# Mutating a minibinder against an acyl-CoA thioester hydrolase

The target is an acyl-CoA thioester hydrolase from Rhodospirillales.

Target sequence: MSIPTSPPPPLSGAADLPFDLADAASYRFWTDEHVRFNDLDPVGHVNNNAFGVYFESGRVALHQSLRQAADFRRHAIVMRKITIDYLAEITYPSAVRVGTRLVRLGRTSWTTGSALFVTTKGESRCHATALSVSVLVDGASHRPIPITDDLRPALEGFL

Starting minibinder: SEYVDEVVVNVTFKDGTKKKIEFVGPGMPLEDVVAELREDLKFEKNIAEIIVLVDGEERDIKL

Here is the predicted structure of the unmutated complex.
Amino acid sequence: MSIPTSPPPPLSGAADLPFDLADAASYRFWTDEHVRFNDLDPVGHVNNNAFGVYFESGRVALHQSLRQAADFRRHAIVMRKITIDYLAEITYPSAVRVGTRLVRLGRTSWTTGSALFVTTKGESRCHATALSVSVLVDGASHRPIPITDDLRPALEGFL
Amino acid sequence: SEYVDEVVVNVTFKDGTKKKIEFVGPGMPLEDVVAELREDLKFEKNIAEIIVLVDGEERDIKL
């Protein structure tokens, strides 16, 4: 019997990426996440909503790093869309590493790609991938604005 | 035109894998979200179930 060894189907919009979101080598920016007992569903697996929180923590950390290069006093970053592919369950206890990068950079928005990796008995495995669209908005009106001249090169550094 | 603040789409595939697509924003036209969702899913052939929640309520959305 043939067991599929190929990566899971790409997320919508991921088909043109020059890298595999589920491959740890695709990422240079890493954060650690601690699975909490309260993250578990009644079956003992990490609740699907908690995956979103782990992805968010990584995305926020990347965005906070941009403050060294860009002025955000009058701006905010808001998430418009997230697509998550759930590939394997996460159990408690687990050490989770979140890889986060940019995959696309537009006029007012950018897309981050990210993945959750869990190491069990020395073997690291991708348990989920995500594509998240973030928009730069005016802090007062919350209307989309063009990515600023100081922010764009900082974002480009994560492509 | 119907405007919504959140659309959550839970997809289960025949092999048991899952995908979630979440649209967030103030006052999104639902027809635009549905069009983007159709584009997101147009090449998916092994879907077993799609559940769509519009502002927290399950809706029968034709895809």

All structures and binding effects here are computed predictions, and none has been measured.

## F23W

Problem: With the starting binder as the template, what does F23W in its second strand do?

Solution: Computed binding goes up, and this candidate becomes the template. Both rings rest against target K81, and the larger indole may cover more of that lysine's hydrocarbon stem. Binder I21 loses its packing with target T83.

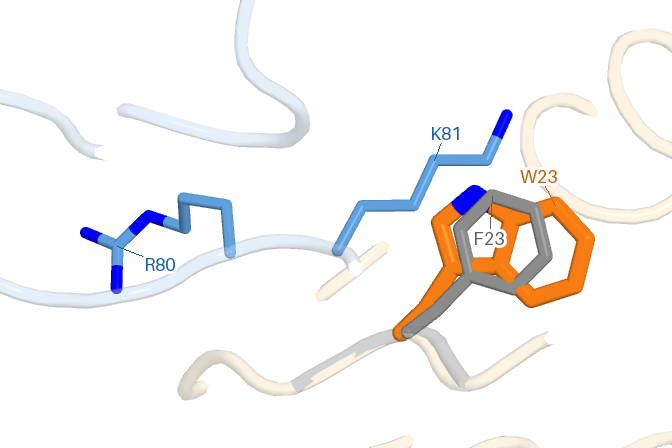
F23W beside target R80 and K81, with the old side chain gray, the new one orange and target residues blue. Dashes in these pictures mark polar contacts in a single prediction; the discussion ignores those that don't recur across predictions.

## I21A, D32N and D40L

Problem: What follows from I21A in the strand with D32N and D40L in the helix?

Solution: Computed binding goes down sharply, and the template stays. No reliable pose emerges. I21 and D32 only graze the target, whereas D40 has a salt bridge to target K81 that leucine cannot make. Any of the mutations could contribute.

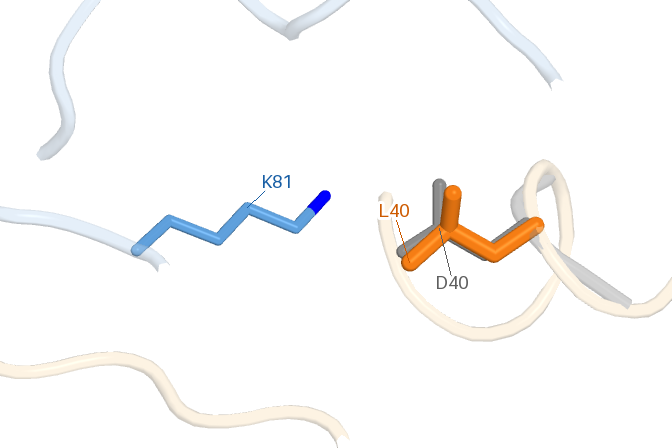
D40L near target K81, overlaid on the template's pose.

## K20F and D40N

Problem: How does strand mutation K20F fare with helix mutation D40N?

Solution: The pair is expected to hurt badly and is dropped. The template's K20 backbone hydrogen-bonds to target I84, and D40 pairs with target K81. Asparagine removes that charge, but with no trustworthy pose the cause remains open.

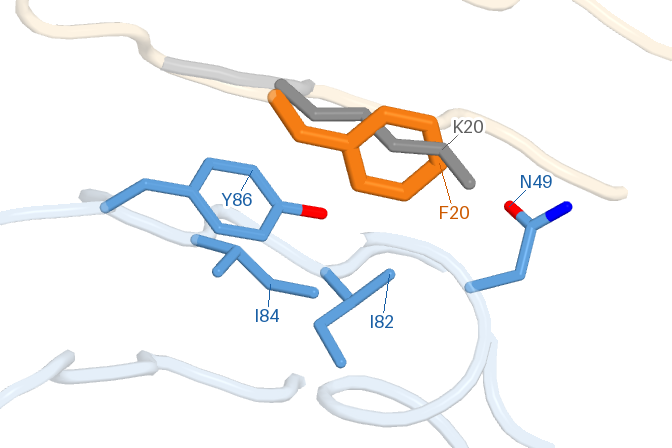
K20F overlaid on the template's pose, with target N49, I82, I84 and Y86.

## T17H, E22L and D40Y

Problem: What happens with T17H and E22L in the strand and D40Y in the helix?

Solution: Computed binding goes up, and all three carry forward. T17 only brushes the target, while histidine hydrogen-bonds to target D85. L22 keeps the backbone bond to target I82 and adds nonpolar packing against it. Y40 trades the salt bridge for contact with target L11. Their individual contributions cannot be separated here.

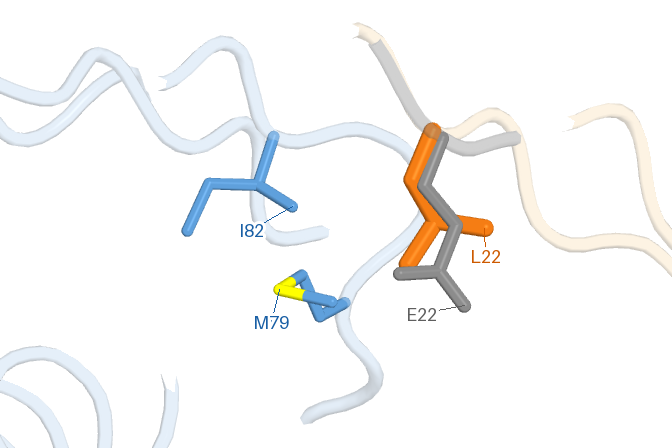
E22L beside target M79 and I82.

## H17T and K20M

Problem: What if position 17 returns to threonine and K20 becomes methionine?

Solution: Computed binding goes down steeply, so the template stands. M20 keeps lysine's backbone bond and its packing on target Y86, and adds packing on target I84. T17, however, loses the hydrogen bond to target D85, making it the likelier cause.

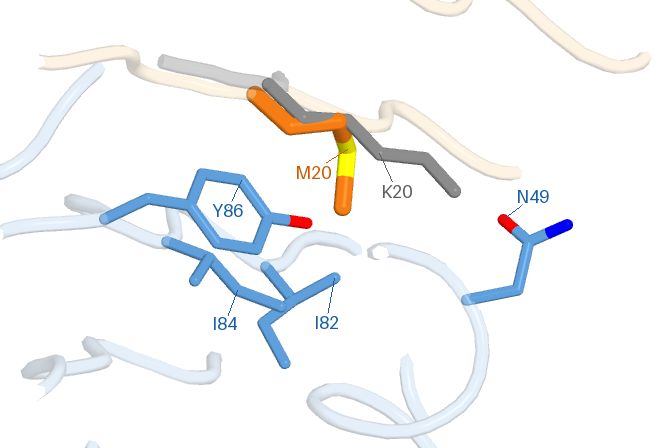
K20M among target N49, I82, I84 and Y86.

## K20M and Y40D

Problem: How does K20M do when paired with Y40D?

Solution: This combination is expected to help, and it becomes the template. Methionine's flexible, nonpolar chain again packs on target I84 and Y86. D40 gives up tyrosine's contact with target L11 and restores the salt bridge to target K81, which binder I21 now also touches. Either mutation may supply the gain.

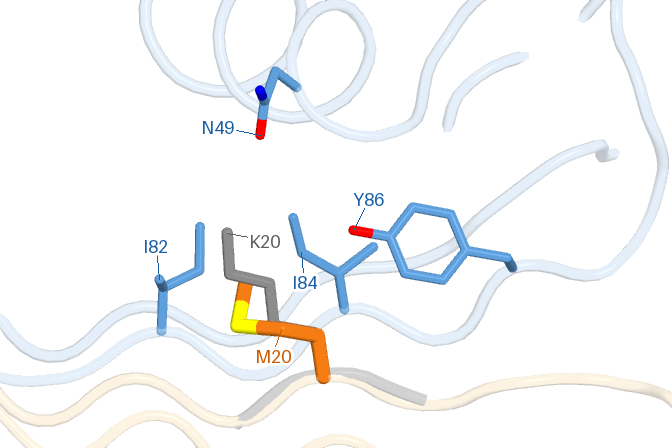
K20M with target N49, I82, I84 and Y86.

## V24K

Problem: Does a lysine at strand position 24 matter?

Solution: Computed binding is essentially unchanged, and V24 stays. Both residues hydrogen-bond to target R80 through the backbone, which probably makes the side chain secondary.

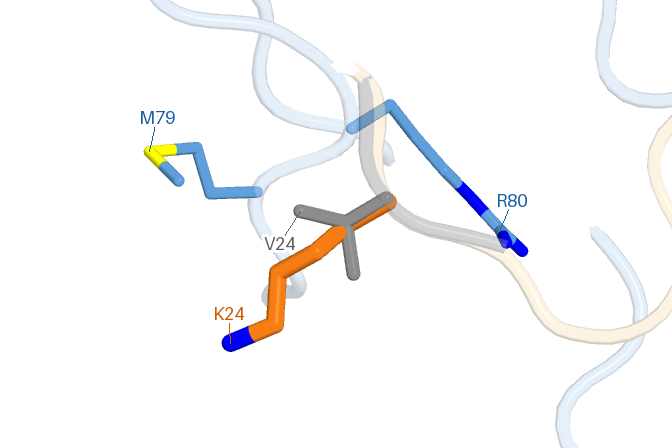
V24K beside target M79 and R80.

## M20F

Problem: What does an aromatic ring at position 20 do alone?

Solution: Computed binding holds level, so the template keeps M20. The pose moves, but phenylalanine retains the backbone bond and the packing on target I84 and Y86. This suggests that the ring alone does not explain the earlier K20F and D40N result.

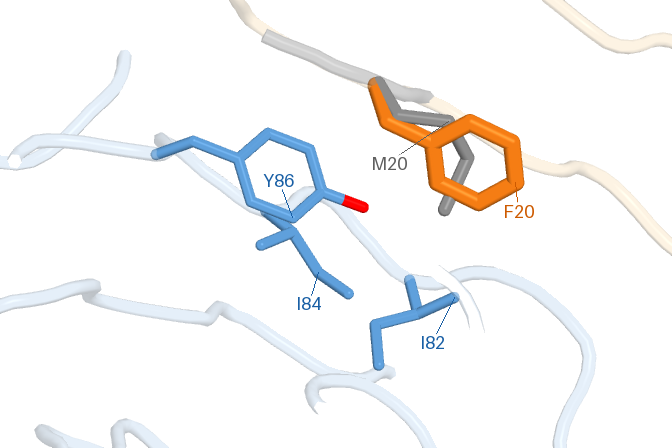
M20F against target I82, I84 and Y86.

## L22K and E36W

Problem: What comes of L22K in the strand with E36W in the helix?

Solution: Little change in binding is predicted, and neither is kept. K22 bonds to and packs on target I82 as leucine does, presumably using its hydrocarbon stem. In an altered pose, W36 exchanges the salt bridge to target K81 for packing on target T5 and S6, which may compensate.

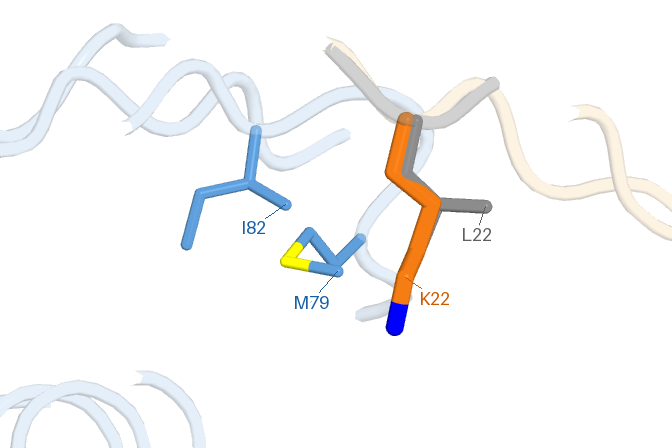
L22K beside target M79 and I82.

## K18I, M20F and W23Q

Problem: How does the strand respond to K18I, M20F and W23Q together?

Solution: The set is expected to hurt severely and is discarded. No dependable pose remains. Since M20F alone is neutral, suspicion falls on replacing K18, whose backbone bonds to target Y86, or on removing the ring that lies against target K81.

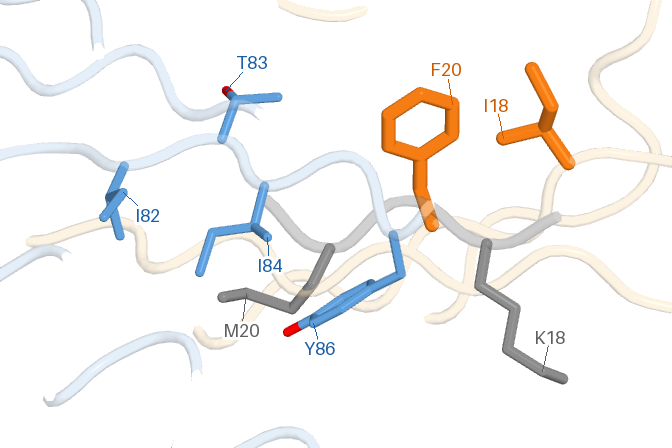
M20F and K18I overlaid on the template's pose, with target I82, T83, I84 and Y86.

## M20K, L22E and W23F

Problem: What happens when positions 20, 22 and 23 revert to their starting residues?

Solution: Computed binding barely moves, and the template is retained. The pose shifts and packing on target I84 and I82 is lost, but the backbone bonds persist and F23 still meets target K81. This candidate differs from the start only by T17H, which suggests that histidine can supply much of the predicted gain.

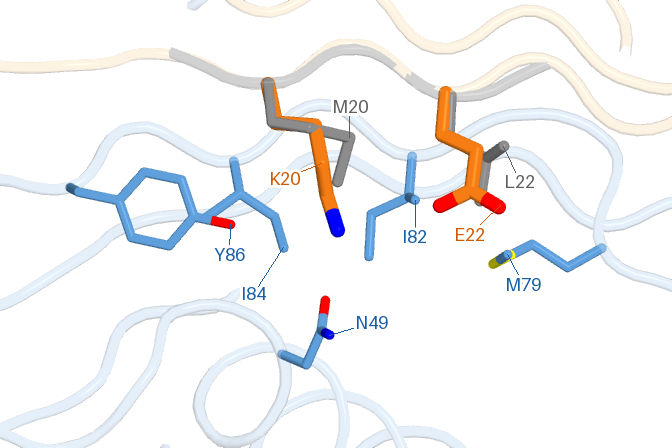
M20K and L22E with target N49, M79, I82, I84 and Y86.

## H17R and D40I

Problem: What is the effect of H17R in the strand with D40I in the helix?

Solution: Computed binding goes down a long way, and both are rejected. The binder repositions, and neither new residue holds a stable contact. Isoleucine forfeits the salt bridge to target K81. H17 only grazes target D85 and Y86 in this template, so contacts say little about the cost of replacing it.

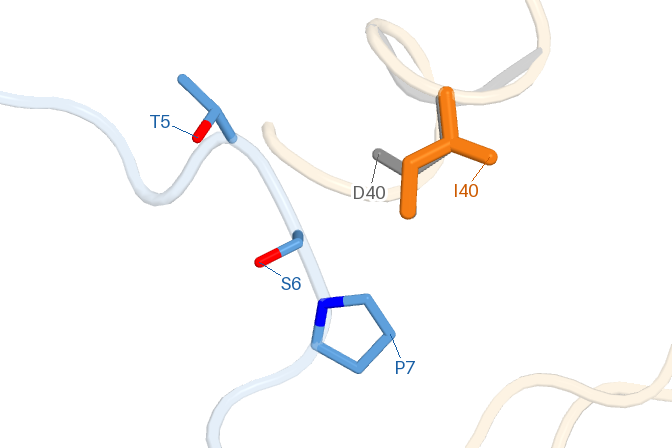
D40I near target T5, S6 and P7, with the template binder overlaid on the candidate's pose.

## E39F and L41M

Problem: What do helix mutations E39F and L41M do?

Solution: They are expected to hurt, and the template stays. F39 loses glutamate's packing on target P10, and binder E36 loses its salt bridge to target K81, either of which could explain the drop. Neither residue at position 41 touches the target consistently.

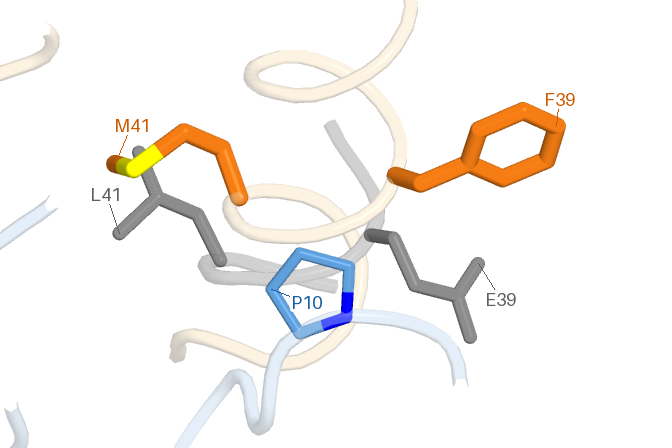
E39F and L41M with target P10.

## W23Y

Problem: How does tyrosine compare with tryptophan at position 23?

Solution: Computed binding stays about the same, and W23 remains. Tyrosine also rests on target K81, consistent with a flat ring suiting the lysine's stem.

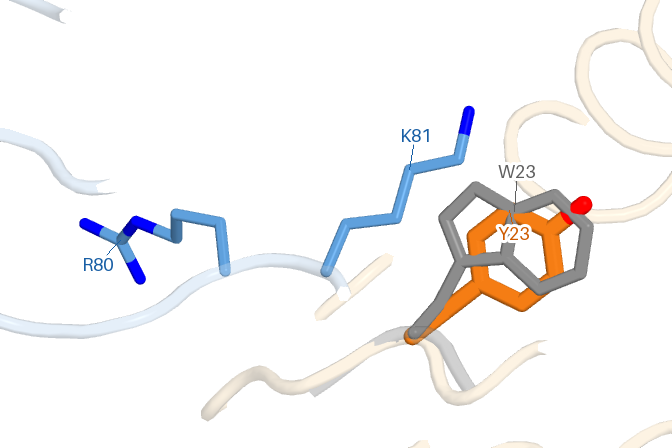
W23Y beside target R80 and K81.

## I21T, E36V and L41F

Problem: What results from strand mutation I21T with E36V and L41F in the helix?

Solution: Computed binding goes down heavily, so none is adopted. In a shifted pose, T21 still touches target K81 and adds a hydrogen bond to target T83. V36 swaps the salt bridge for packing on target P10, while F41 finds no lasting contact. The new contacts seem not to offset the lost charge pair or a possible disturbance of the binder's fold.

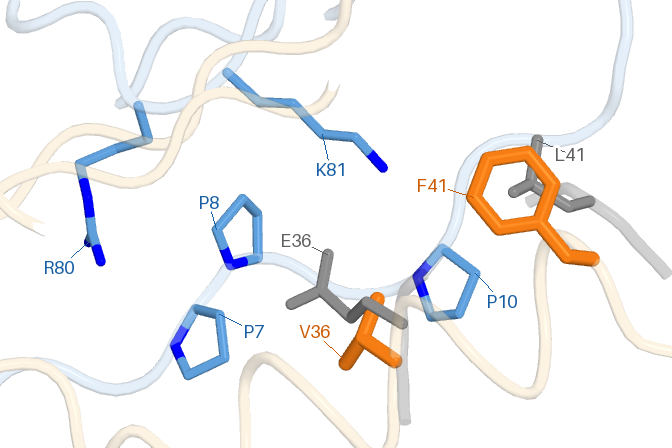
E36V and L41F with target P7, P8, P10, R80 and K81.

## L22Q and W23F

Problem: What about the adjacent strand mutations L22Q and W23F?

Solution: No real change in binding is expected, and the template stands. Q22 preserves leucine's backbone bond and packing with target I82, and F23 keeps a ring on target K81. Binder I21 loses its contact with that lysine.

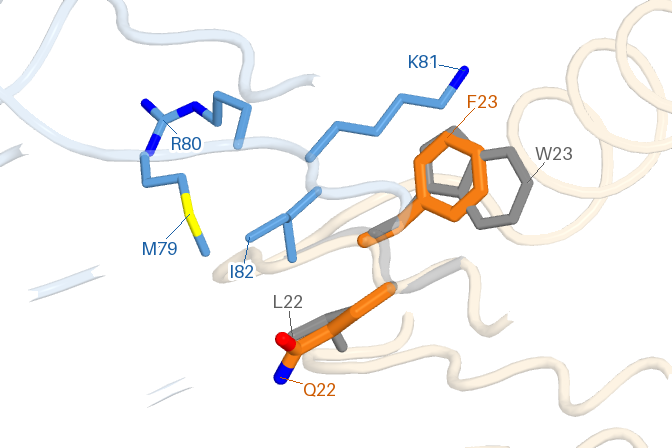
L22Q and W23F with target M79, R80, K81 and I82.

## V24R, E36Q and L41N

Problem: How does V24R in the strand fare with E36Q and L41N in the helix?

Solution: The trio is expected to hurt greatly and is set aside. The pose changes, though R24 keeps the backbone bond to target R80. Uncharged Q36 leaves target K81 for target P10. Position 41 stays off the target, so polar asparagine might instead unsettle the binder's own packing.

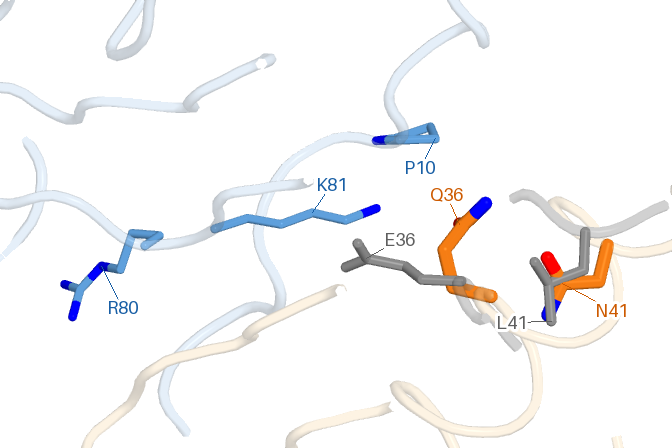
E36Q and L41N with target P10, R80 and K81.

## K18Y and K19Y

Problem: What if the strand's K18 and K19 both become tyrosine?

Solution: Computed binding goes down drastically, leaving the template in place. No credible pose is found. In the template, K18 bonds to the backbone of target Y86, while K19 packs on target T83 and D85 and forms a salt bridge with the latter. Losing that charge pair is a plausible cause.

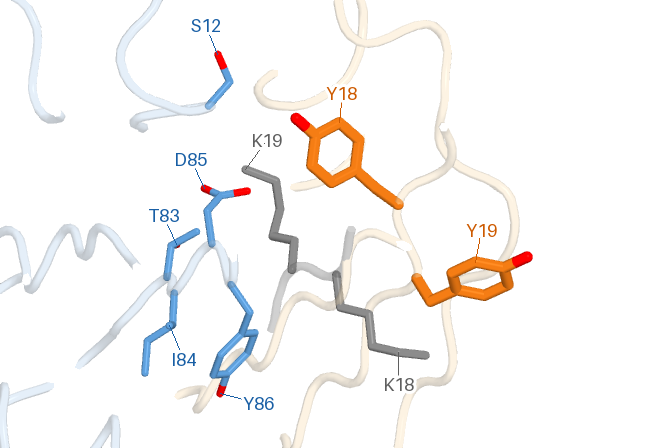
K18Y and K19Y overlaid on the template's pose, with target S12, T83, I84, D85 and Y86.

## The resulting design

The best design carries T17H, K20M, E22L and F23W. Its interface is confidently modelled, and its computed binding is far above the start's.

Final sequence: SEYVDEVVVNVTFKDGHKKMILWVGPGMPLEDVVAELREDLKFEKNIAEIIVLVDGEERDIKL

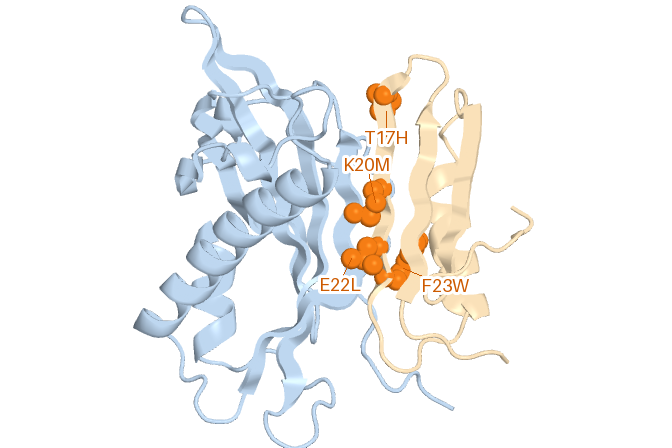
The final complex, with the target pale blue, the binder pale orange and side chains that differ from the start as orange spheres.

## What this target wants

The predictions favor a binder strand paired with the target's, with positions 18, 20, 22 and 24 bonding to the backbones of target Y86, I84, I82 and R80. Position 20 accepts methionine, phenylalanine or lysine, position 22 leucine or a long polar residue, and position 24 valine or lysine.

Near target D85, they favor lysine at 19 and histidine at 17, although the histidine's hydrogen bond appears only in some models. Around target K81, they favor an aromatic ring at 23, isoleucine at 21 and acidic residues at 36 and 40, with E39 against target P10. Either acid can give way to an aromatic residue that finds other contacts.

The predictions argue against replacing H17, the K18 and K19 pair, or L41, and against small or medium uncharged residues at 36 and 40. Each warning comes from combined mutations, so the individual costs remain uncertain.